Side-chain replacements in an antibody Fv modelled against a Nitrosopumilus output domain-containing protein

The target, a Nitrosopumilus output domain-containing protein from the TACK group of archaea, or possibly one domain of it, has the sequence: MENYTVKRALVAVIIERTLNEFGKAEYREVENRLESEYGIYFTDCLENPEYFKRVIQDIYGNAHKQILEKINDYLGELREQKDYSDFIKILEHTN

The starting antibody Fv has the sequence: VH: QVQLVESGGGVVKPGGSLRVSCVVSGFTFSSYLMHWVRQAPGKGLEWVSSIAKYGDLKNYAESVKGRFTISRDNAKNSLYLQMNSLRAEDTAVYYCARYRKLKNGIFVMDPWGQGTLVTVSS VL: QAVVTQPPSVSGAPGQRVIISCTGSGSSIFASAKVHWYQQLPGTAPKLLIYGNSYRASGVPDRFSGSKSGTSASLAITGLQAEDEADYYCQSRGEGGTYVFGGGTKLTVL

In silico complex, binder last:
């Protein structure tokens, strides 16, 4: 439980840092879309990966794959932990 | 002009069930996340539940989780709250509210309906 | 769990200034979140008054103002008038896509 709160915060920071590197305008658009469509924030993305994925796919199109690569890069060794690996699996799943 | 009209309130015994509805007009219902907020007599406001515009994400206050179900029918401009296993503490006026973005990019509950009274009494 | 606390009541005479406080505890979310204020006149639904800590909703007079610093937000009402007698609620976000209201403050105008 305490560990999960830290994981939520870390994922939020990684997402925000990643999105800012790709552009502040798009970062703000992702933030707005998460709130307008789902009532969620970057701190809620760990437990809501499918909704985060929909938003970044819609905003970035094919470039969303580069977003996922950077998130993976920032997670590094943490990807081996279940909560982070489950998060990434959902983001990487293609229909 | 934007309108939200709740209905379906009434008196029900503890353990019973009731569904309240909110019918909207004057805006594109399917574009907005919606809220239920309740107010027990003489008490403050308590957020109850929200539903995403396509119904694909629903959130609940801990006090109602497992007993209440929020839903929507975008074709009928209607928001619903199914309340099961009702308790005395669920007695309240139930308001629906639209979640919208103002000019500064800030989201608020605006406007609210007039509310519908649910009384849970033996 | 996020808790938002308000005084249960405040009072003032016409023309005076009153302040209604809103304090967050039990979670770090309040410090970084926006605070909104709703006015509820007797027998009516709540109506948006102040949003984003300090912006006035359309039609709200200048004598209403809001501010926020850290875990504390305030609604100030100057030039108090009889029609200001109402309940006032602050509202912020909670964890996991949830929302939290303060307990409400009854303003009495003497």
């Amino acid at each position: 439980m305490e560990n999960y709160t830290v994981k939520r915060a870390l994922v939020a920071v990684i997402i925000e840092r990643t999105l800012n590197e790709f552009g502040k305008a798009e970062y703000r658009e992702v933030e707005n879309r998460l709130e307008s469509e789902y009532g969620i924030y970057f701190t809620d993305c760990l437990e809501n990966p499918e909704y985060f994925k929909r938003v970044i796919q819609d905003i970035y199109g094919n470039a969303h794959k580069q977003i996922l690569e950077k998130i993976n890069d920032y997670l590094g060794e943490l990807r081996e932990q279940k909560d982070y690996s489950d998060f990434i699996k959902i983001l990487e799943h293609t229909n | 002009q934007v309108q939200l009209v709740e209905s379906g309130g009434g008196v029900v015994k503890p353990g019973g069930s009731l569904r309240v509805s909110c019918v909207v007009s004057g805006f594109t219902f399917s574009s907005y996340l919606m809220h239920w907020v309740r107010q027990a007599p003489g008490k403050g406001l308590e957020w109850v539940s929200s539903i995403a515009k396509y119904g694909d994400l629903k959130n609940y206050a801990e006090s109602v989780k497992g007993r209440f179900t929020i839903s929507r029918d975008n074709a009928k401009n209607s928001l619903y709250l199914q309340m099961n296993s009702l308790r005395a503490e669920d007695t309240a006026v139930y308001y629906c509210a639209r979640y919208r973005k103002l000019k500064n990019g800030i989201f608020v509950m605006d406007p609210w309906g007039q509310g519908t009274l649910v009384t849970v009494s033996s | 769990q996020a808790v938002v606390t308000q005084p249960p009541s405040v009072s003032g005479a016409p023309g005076q200034r009153v302040i209604i406080s809103c304090t967050g505890s039990g979670s770090s979310i309040f410090a970084s979140a926006k605070v909104h204020w709703y006015q509820q006149l007797p027998g009516t639904a709540p109506k948006l008054l102040i949003y984003g800590n300090s912006y006035r909703a359309s039609g709200v007079p200048d004598r209403f103002s809001g501010s926020k610093s850290g875990t504390s937000a305030s609604l100030a009402i100057t030039g108090l008038q009889a029609e200001d007698e109402a309940d006032y609620y602050c509202q912020s976000r909670g964890e996991g896509g949830t929302y939290v209201f303060g307990g409400g403050t009854k303003l009495t105008v003497l």

The site runs from a helical stretch, E35 to Y38, through the loop at G39 to Y41, and on to the helical residues D44, Y51 and R54. It combines acidic side chains with tyrosine rings. Antibody residues are marked HC for heavy chain or LC for light chain, and unmarked residues belong to the target. Numbering is sequential along each chain and follows no antibody scheme.

All structures and effects on binding reported here are computed, not measured. At each step a script makes one or more replacements in the best design so far, called the template, and the variant is compared with it.

Against the starting template, HC A52M is predicted to give a much poorer binder. HC A52, in CDR-H2, rests its methyl group against Y38. The methionine variant has no reliable modelled complex, so its contacts cannot be read. A plausible inference is that the space beside the tyrosine ring is too shallow for a long side chain. Alanine stays.

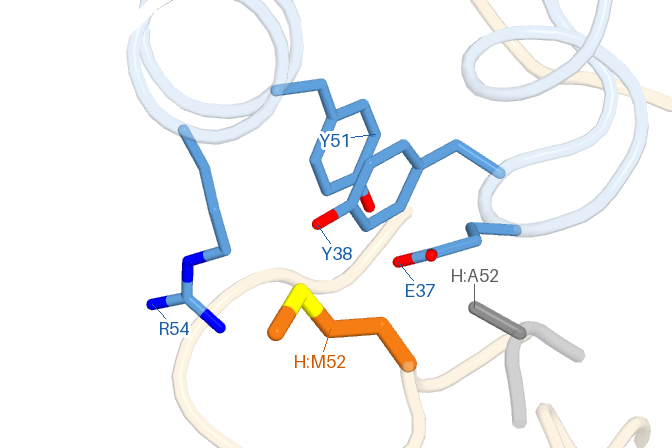
HC A52M is shown near E37, Y38, Y51 and R54, with the old side chain in gray, the new one in orange and target residues in blue. Throughout, dashed lines are the polar contacts of just the one model drawn; the text follows the consensus of the predictions, so the two can differ.

In our computational screen, LC G96M is predicted to weaken binding. LC G96, in CDR-L3, makes a backbone hydrogen bond to D44, whereas the methionine variant cannot be placed on the target with confidence. That bond needs no particular side chain, so the contacts leave the loss unexplained. The template is unchanged.

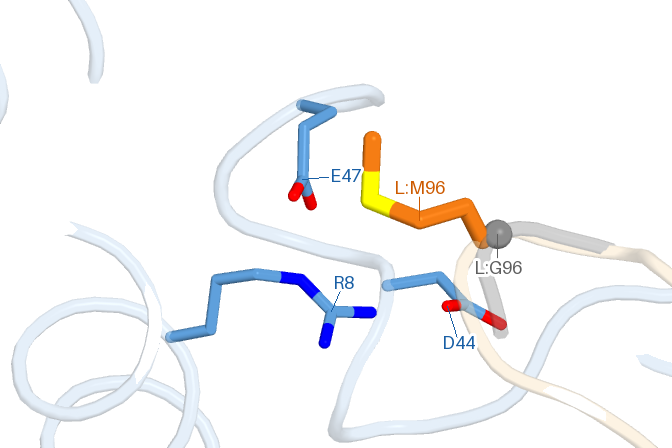
LC G96M is shown with target residues R8, D44 and E47.

Our model suggests that HC L57I strongly hinders recognition of the target. HC L57, in CDR-H2, lies against both Y38 and Y51, and with isoleucine no dependable binding arrangement emerges. The two residues are equal in size and similarly hydrophobic, but isoleucine branches closer to the backbone. Shape therefore probably matters beside these rings, and leucine is retained.

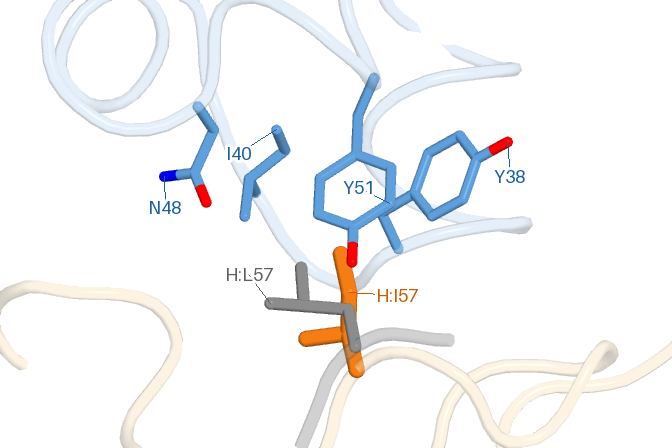
HC L57I is shown with target residues Y38, I40, N48 and Y51.

Should the binder carry HC K53I, its affinity is expected to rise sharply. HC K53, in CDR-H2, leans on E37 and forms a salt bridge with it. Isoleucine gives up the charge pair, keeps the packing and gains a backbone-to-backbone hydrogen bond with E37. An exposed salt bridge often contributes little because water competes for both partners, and a compact nonpolar side chain may seat the loop better. This variant becomes the template.

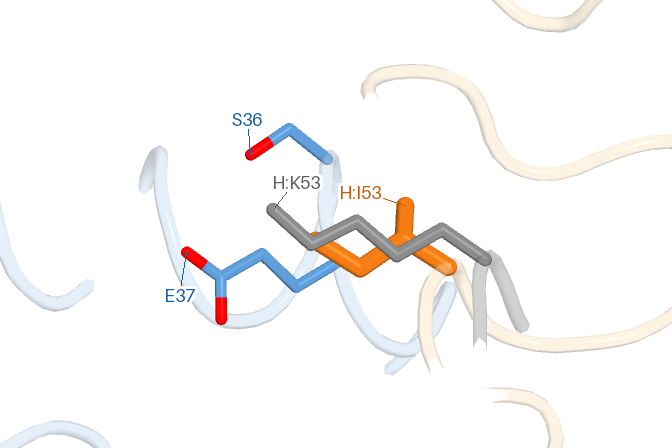
HC K53I is shown with target residues S36 and E37.

HC Y99E is evaluated next, and its predicted effect on binding is strongly unfavorable. HC Y99, in CDR-H3, both contacts E35 and hydrogen-bonds to it. The glutamate variant yields no trustworthy complex. The likely cause is that a ring bearing a hydrogen-bond donor gives way to a negative charge facing another negative charge. The replacement is dropped.

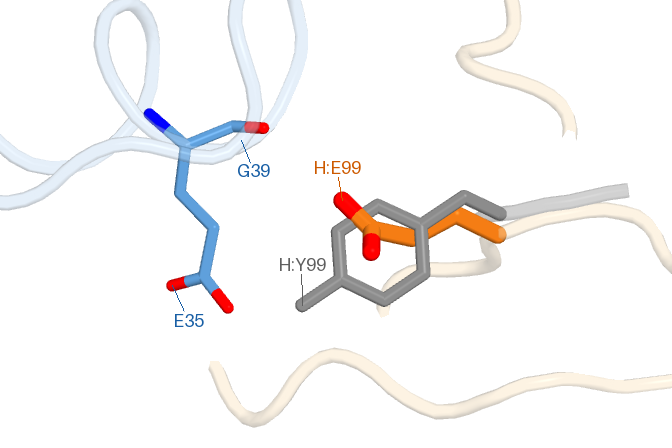
HC Y99E is shown with target residues E35 and G39.

If we introduce HC I53N, the prediction is much looser binding. The template's isoleucine has packing and a backbone hydrogen bond with E37, while the asparagine variant does not settle convincingly on the target. Asparagine is roughly comparable in size but polar. Taken with the lysine result, this suggests that the position benefits from nonpolar bulk more than from a polar partner for E37. Isoleucine remains.

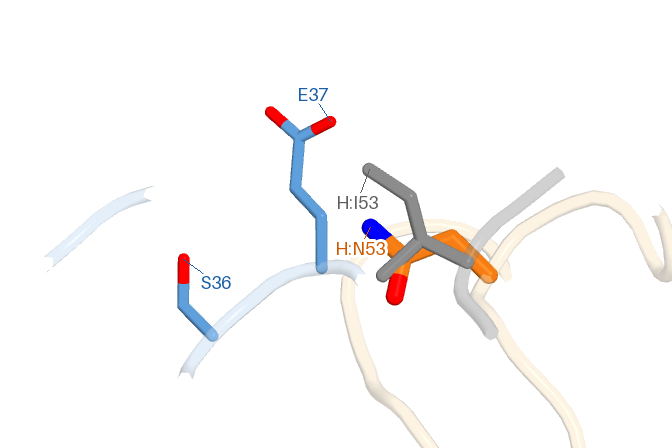
HC I53N is shown with target residues S36 and E37.

Against the template, HC Y54R together with LC G96F is predicted to give a better binder. HC Y54, in CDR-H2, only grazes E37, Y38 and the target's R54. Arginine forms a salt bridge with E37 and a hydrogen bond to Y38, although it also comes near the positive charges of the target's R33 and R54. In CDR-L3, where glycine offered only its backbone bond to D44, LC F96 lays a ring against Y4, R8 and E47. Both replacements add contacts, and this step cannot divide the credit between them. The pair is carried forward.

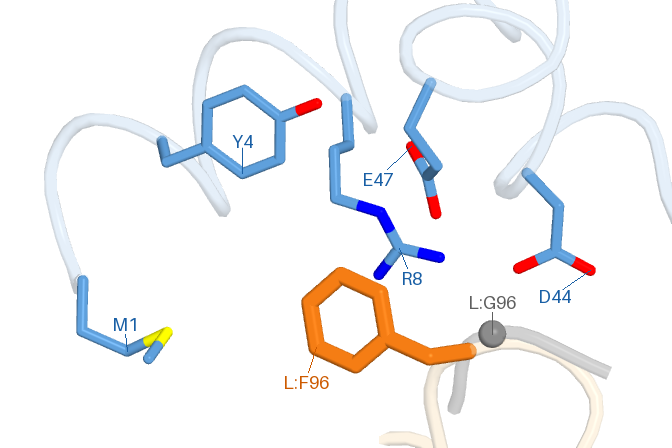
LC G96F, one of the two replacements, is shown with target residues M1, Y4, R8, D44 and E47.

In the computational screen, HC R54A is predicted to weaken binding. Alanine makes no lasting contact with the target, so the salt bridge to E37 and the hydrogen bond to Y38 both disappear. The nearby positive charges are no longer opposed, but that relief apparently does not compensate. This isolates a contribution from the arginine relative to alanine, and the template keeps it.

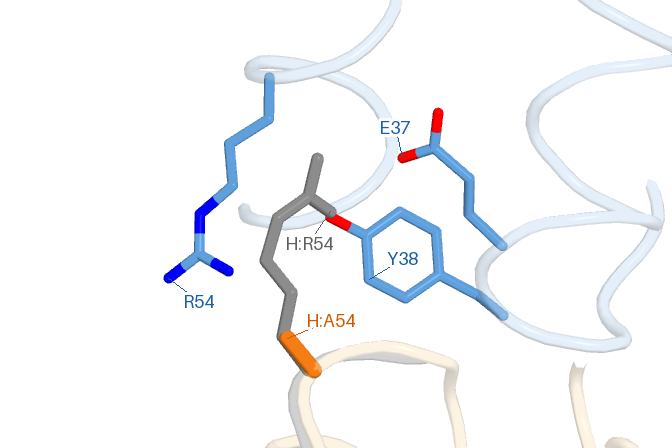
HC R54A is shown with target residues E37, Y38 and R54.

Our model suggests that HC L33Y/F107T greatly impairs recognition of the target. HC L33, in CDR-H1, touches Y38, and the larger tyrosine spreads across E37, Y38 and G39. In CDR-H3, threonine still meets E35 and S36 as HC F107 did, but with a much smaller side chain. Elsewhere, HC R54 loses its bonds to E37 and Y38 and its proximity to R33. The tyrosine may displace CDR-H2, or threonine may cover the helix too thinly, and the two effects cannot be separated. Neither replacement is kept.

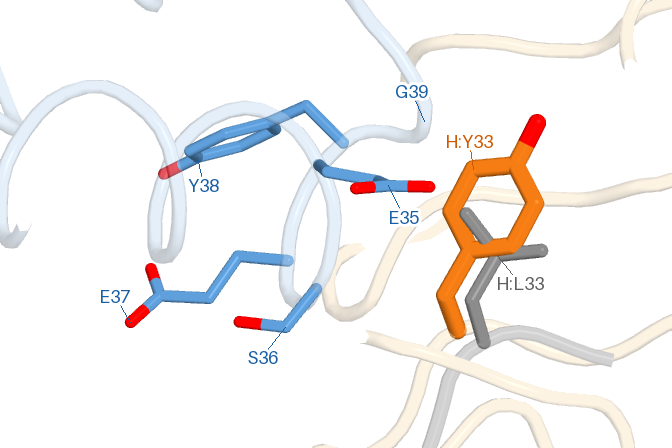
HC L33Y, one of the two replacements, is shown with target residues E35, S36, E37, Y38 and G39.

Should the current template carry HC L57I, its affinity is expected to fall. In this background the complex can be read, and isoleucine contacts Y38 and Y51 just as leucine does. However, HC R54 loses its hydrogen bond to Y38 and moves away from the target's R33 and R54, while LC Y99 gains a hydrogen bond to Y41. The altered branching seems to shift neighboring contacts even though its own partners stay the same. Leucine is preferred in both backgrounds and stays.

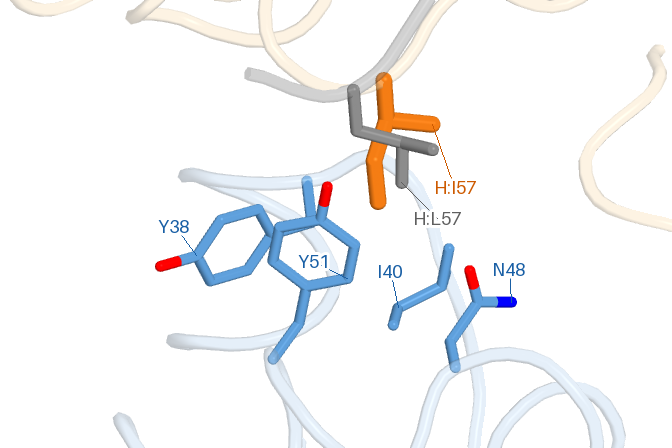
HC L57I is shown with target residues Y38, I40, N48 and Y51.

For HC R54T combined with LC G97E, the computed verdict on binding is unfavorable. Threonine merely brushes Y38 and the target's R54, forfeiting the arginine's salt bridge and hydrogen bond. LC G97, in CDR-L3, scarcely reaches G39 and D44. Glutamate there contacts I40 and D44 and hydrogen-bonds to N48, but brings its charge close to the acidic D44 and E47. Also lost are the HC Y99 bond to Y41, the LC F96 contact with E47 and the LC Y99 bond to the G39 backbone. Either replacement could account for the decline, and both are discarded.

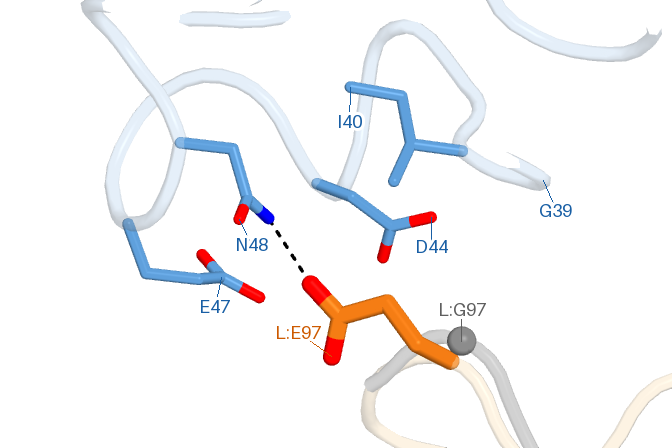
LC G97E, one of the two replacements, is shown with target residues G39, I40, D44, E47 and N48.

If we introduce HC L33R/F107K, we expect far looser binding. The template's leucine sits against Y38 and its phenylalanine against E35 and S36, whereas the double variant has no credible modelled placement. Positive charges might seem suited to this acidic stretch, but burying them in place of hydrophobic groups is costly unless they pair precisely. That is a possible explanation, although neither replacement is tested alone. The template stands.

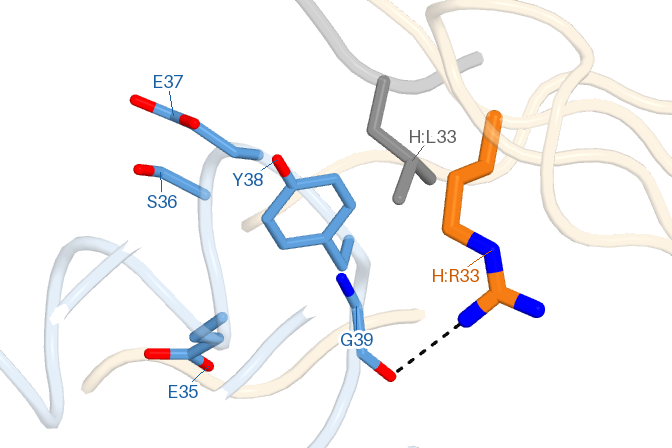
HC L33R, one of the two replacements, is shown with target residues E35, S36, E37, Y38 and G39.

Relative to the template, LC Y99R is predicted to make a better binder. LC Y99, in CDR-L3, hydrogen-bonds to the backbone of G39. Arginine preserves that bond and also lies against Y41. Its flat, charged guanidinium group suits both a backbone carbonyl and an aromatic ring, which may explain the gain without any new salt bridge. The variant becomes the new template.

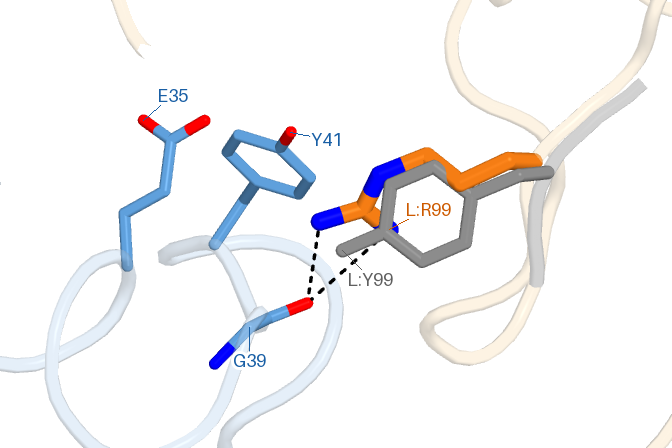
LC Y99R is shown with target residues E35, G39 and Y41.

In our screen, LC F96L is predicted to leave binding about the same. Leucine keeps the backbone hydrogen bond to D44 and the contact with E47, but not the ring's packing against Y4 and R8. Meanwhile LC E95 gains a salt bridge with R8, which may offset that loss. An aromatic ring thus appears dispensable, although the earlier methionine result, in a different background, cautions that not every hydrophobic residue serves. With no clear gain, phenylalanine is retained.

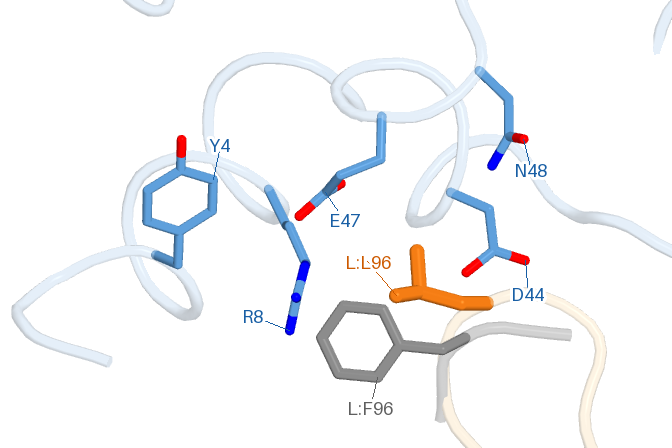
LC F96L is shown with target residues Y4, R8, D44, E47 and N48.

The model suggests that LC G97R hinders recognition of the target. Glycine lies only loosely against G39, I40 and D44. Arginine makes fuller contact with I40 and D44 but forms no salt bridge, and the adjacent LC F96 loses its backbone bond to D44 and its contact with E47. The variant containing glutamate here also lost that E47 contact, so a long side chain of either charge probably pushes the loop out of position. Glycine stays.

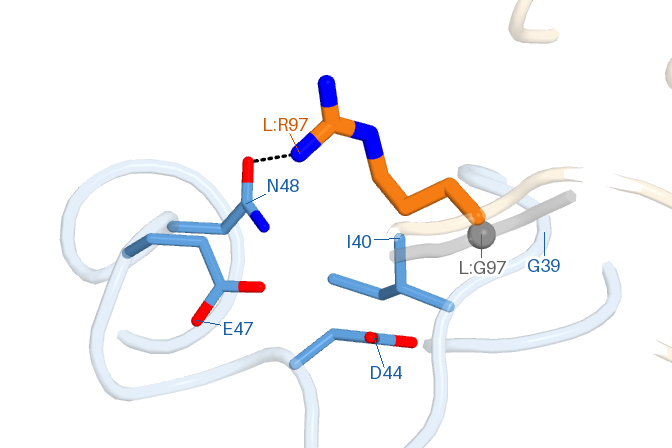
LC G97R is shown with target residues G39, I40, D44, E47 and N48.

Should the present template carry HC Y99E, its affinity is predicted to fall. Here the tyrosine hydrogen-bonds to both E35 and Y41 and rests against E35. Glutamate loses these interactions and sits near the negative charge of E35, and HC K101 loses its hydrogen bond to N32. The modelled contacts support the repulsion inferred earlier for this replacement, and tyrosine is kept.

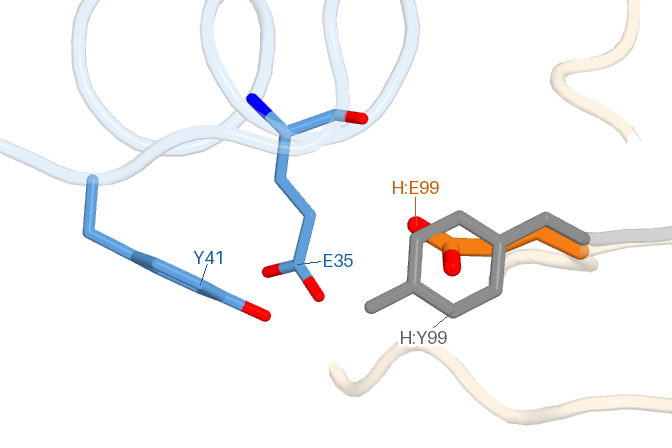
HC Y99E is shown with target residues E35 and Y41.

The best design overall carries HC K53I/Y54R and LC G96F/Y99R. It is predicted to bind much better than the starting Fv, and its interface is modelled with confidence. Its sequence is: VH: QVQLVESGGGVVKPGGSLRVSCVVSGFTFSSYLMHWVRQAPGKGLEWVSSIAIRGDLKNYAESVKGRFTISRDNAKNSLYLQMNSLRAEDTAVYYCARYRKLKNGIFVMDPWGQGTLVTVSS VL: QAVVTQPPSVSGAPGQRVIISCTGSGSSIFASAKVHWYQQLPGTAPKLLIYGNSYRASGVPDRFSGSKSGTSASLAITGLQAEDEADYYCQSRGEFGTRVFGGGTKLTVL

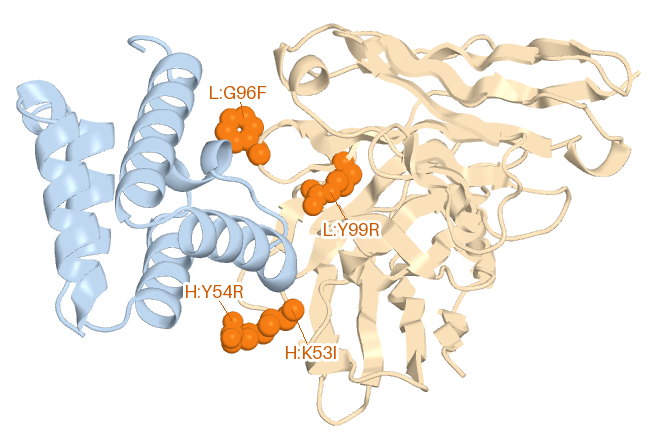
The whole final complex is shown with the target in pale blue, the binder in pale orange and the side chains that differ from the start as orange spheres.

For this target, the predictions favor closely fitted nonpolar side chains around Y38: a small alanine at HC 52, leucine at HC 57 and, on the evidence of paired replacements only, leucine at HC 33 with phenylalanine at HC 107 over the nearby helix. E37 is best met by isoleucine at HC 53 for packing and arginine at HC 54 for a salt bridge, while E35 suits the hydrogen-bonding tyrosine at HC 99. On the light chain they favor arginine at LC 99 against G39 and Y41, phenylalanine or leucine at LC 96 beside D44 and E47, and glycine at LC 97. HC D56 with Y51 and R54, HC K101 with N32 and LC R93 with Y41 complete the modelled interface but are not varied.

The predictions disfavor methionine at HC 52 or LC 96, isoleucine at HC 57, lysine or asparagine at HC 53, a short side chain at HC 54, an acid facing E35 and long side chains at LC 97. Positive charge appears useful where it finds a specific partner, and the acidity of the site alone is no reason to add it.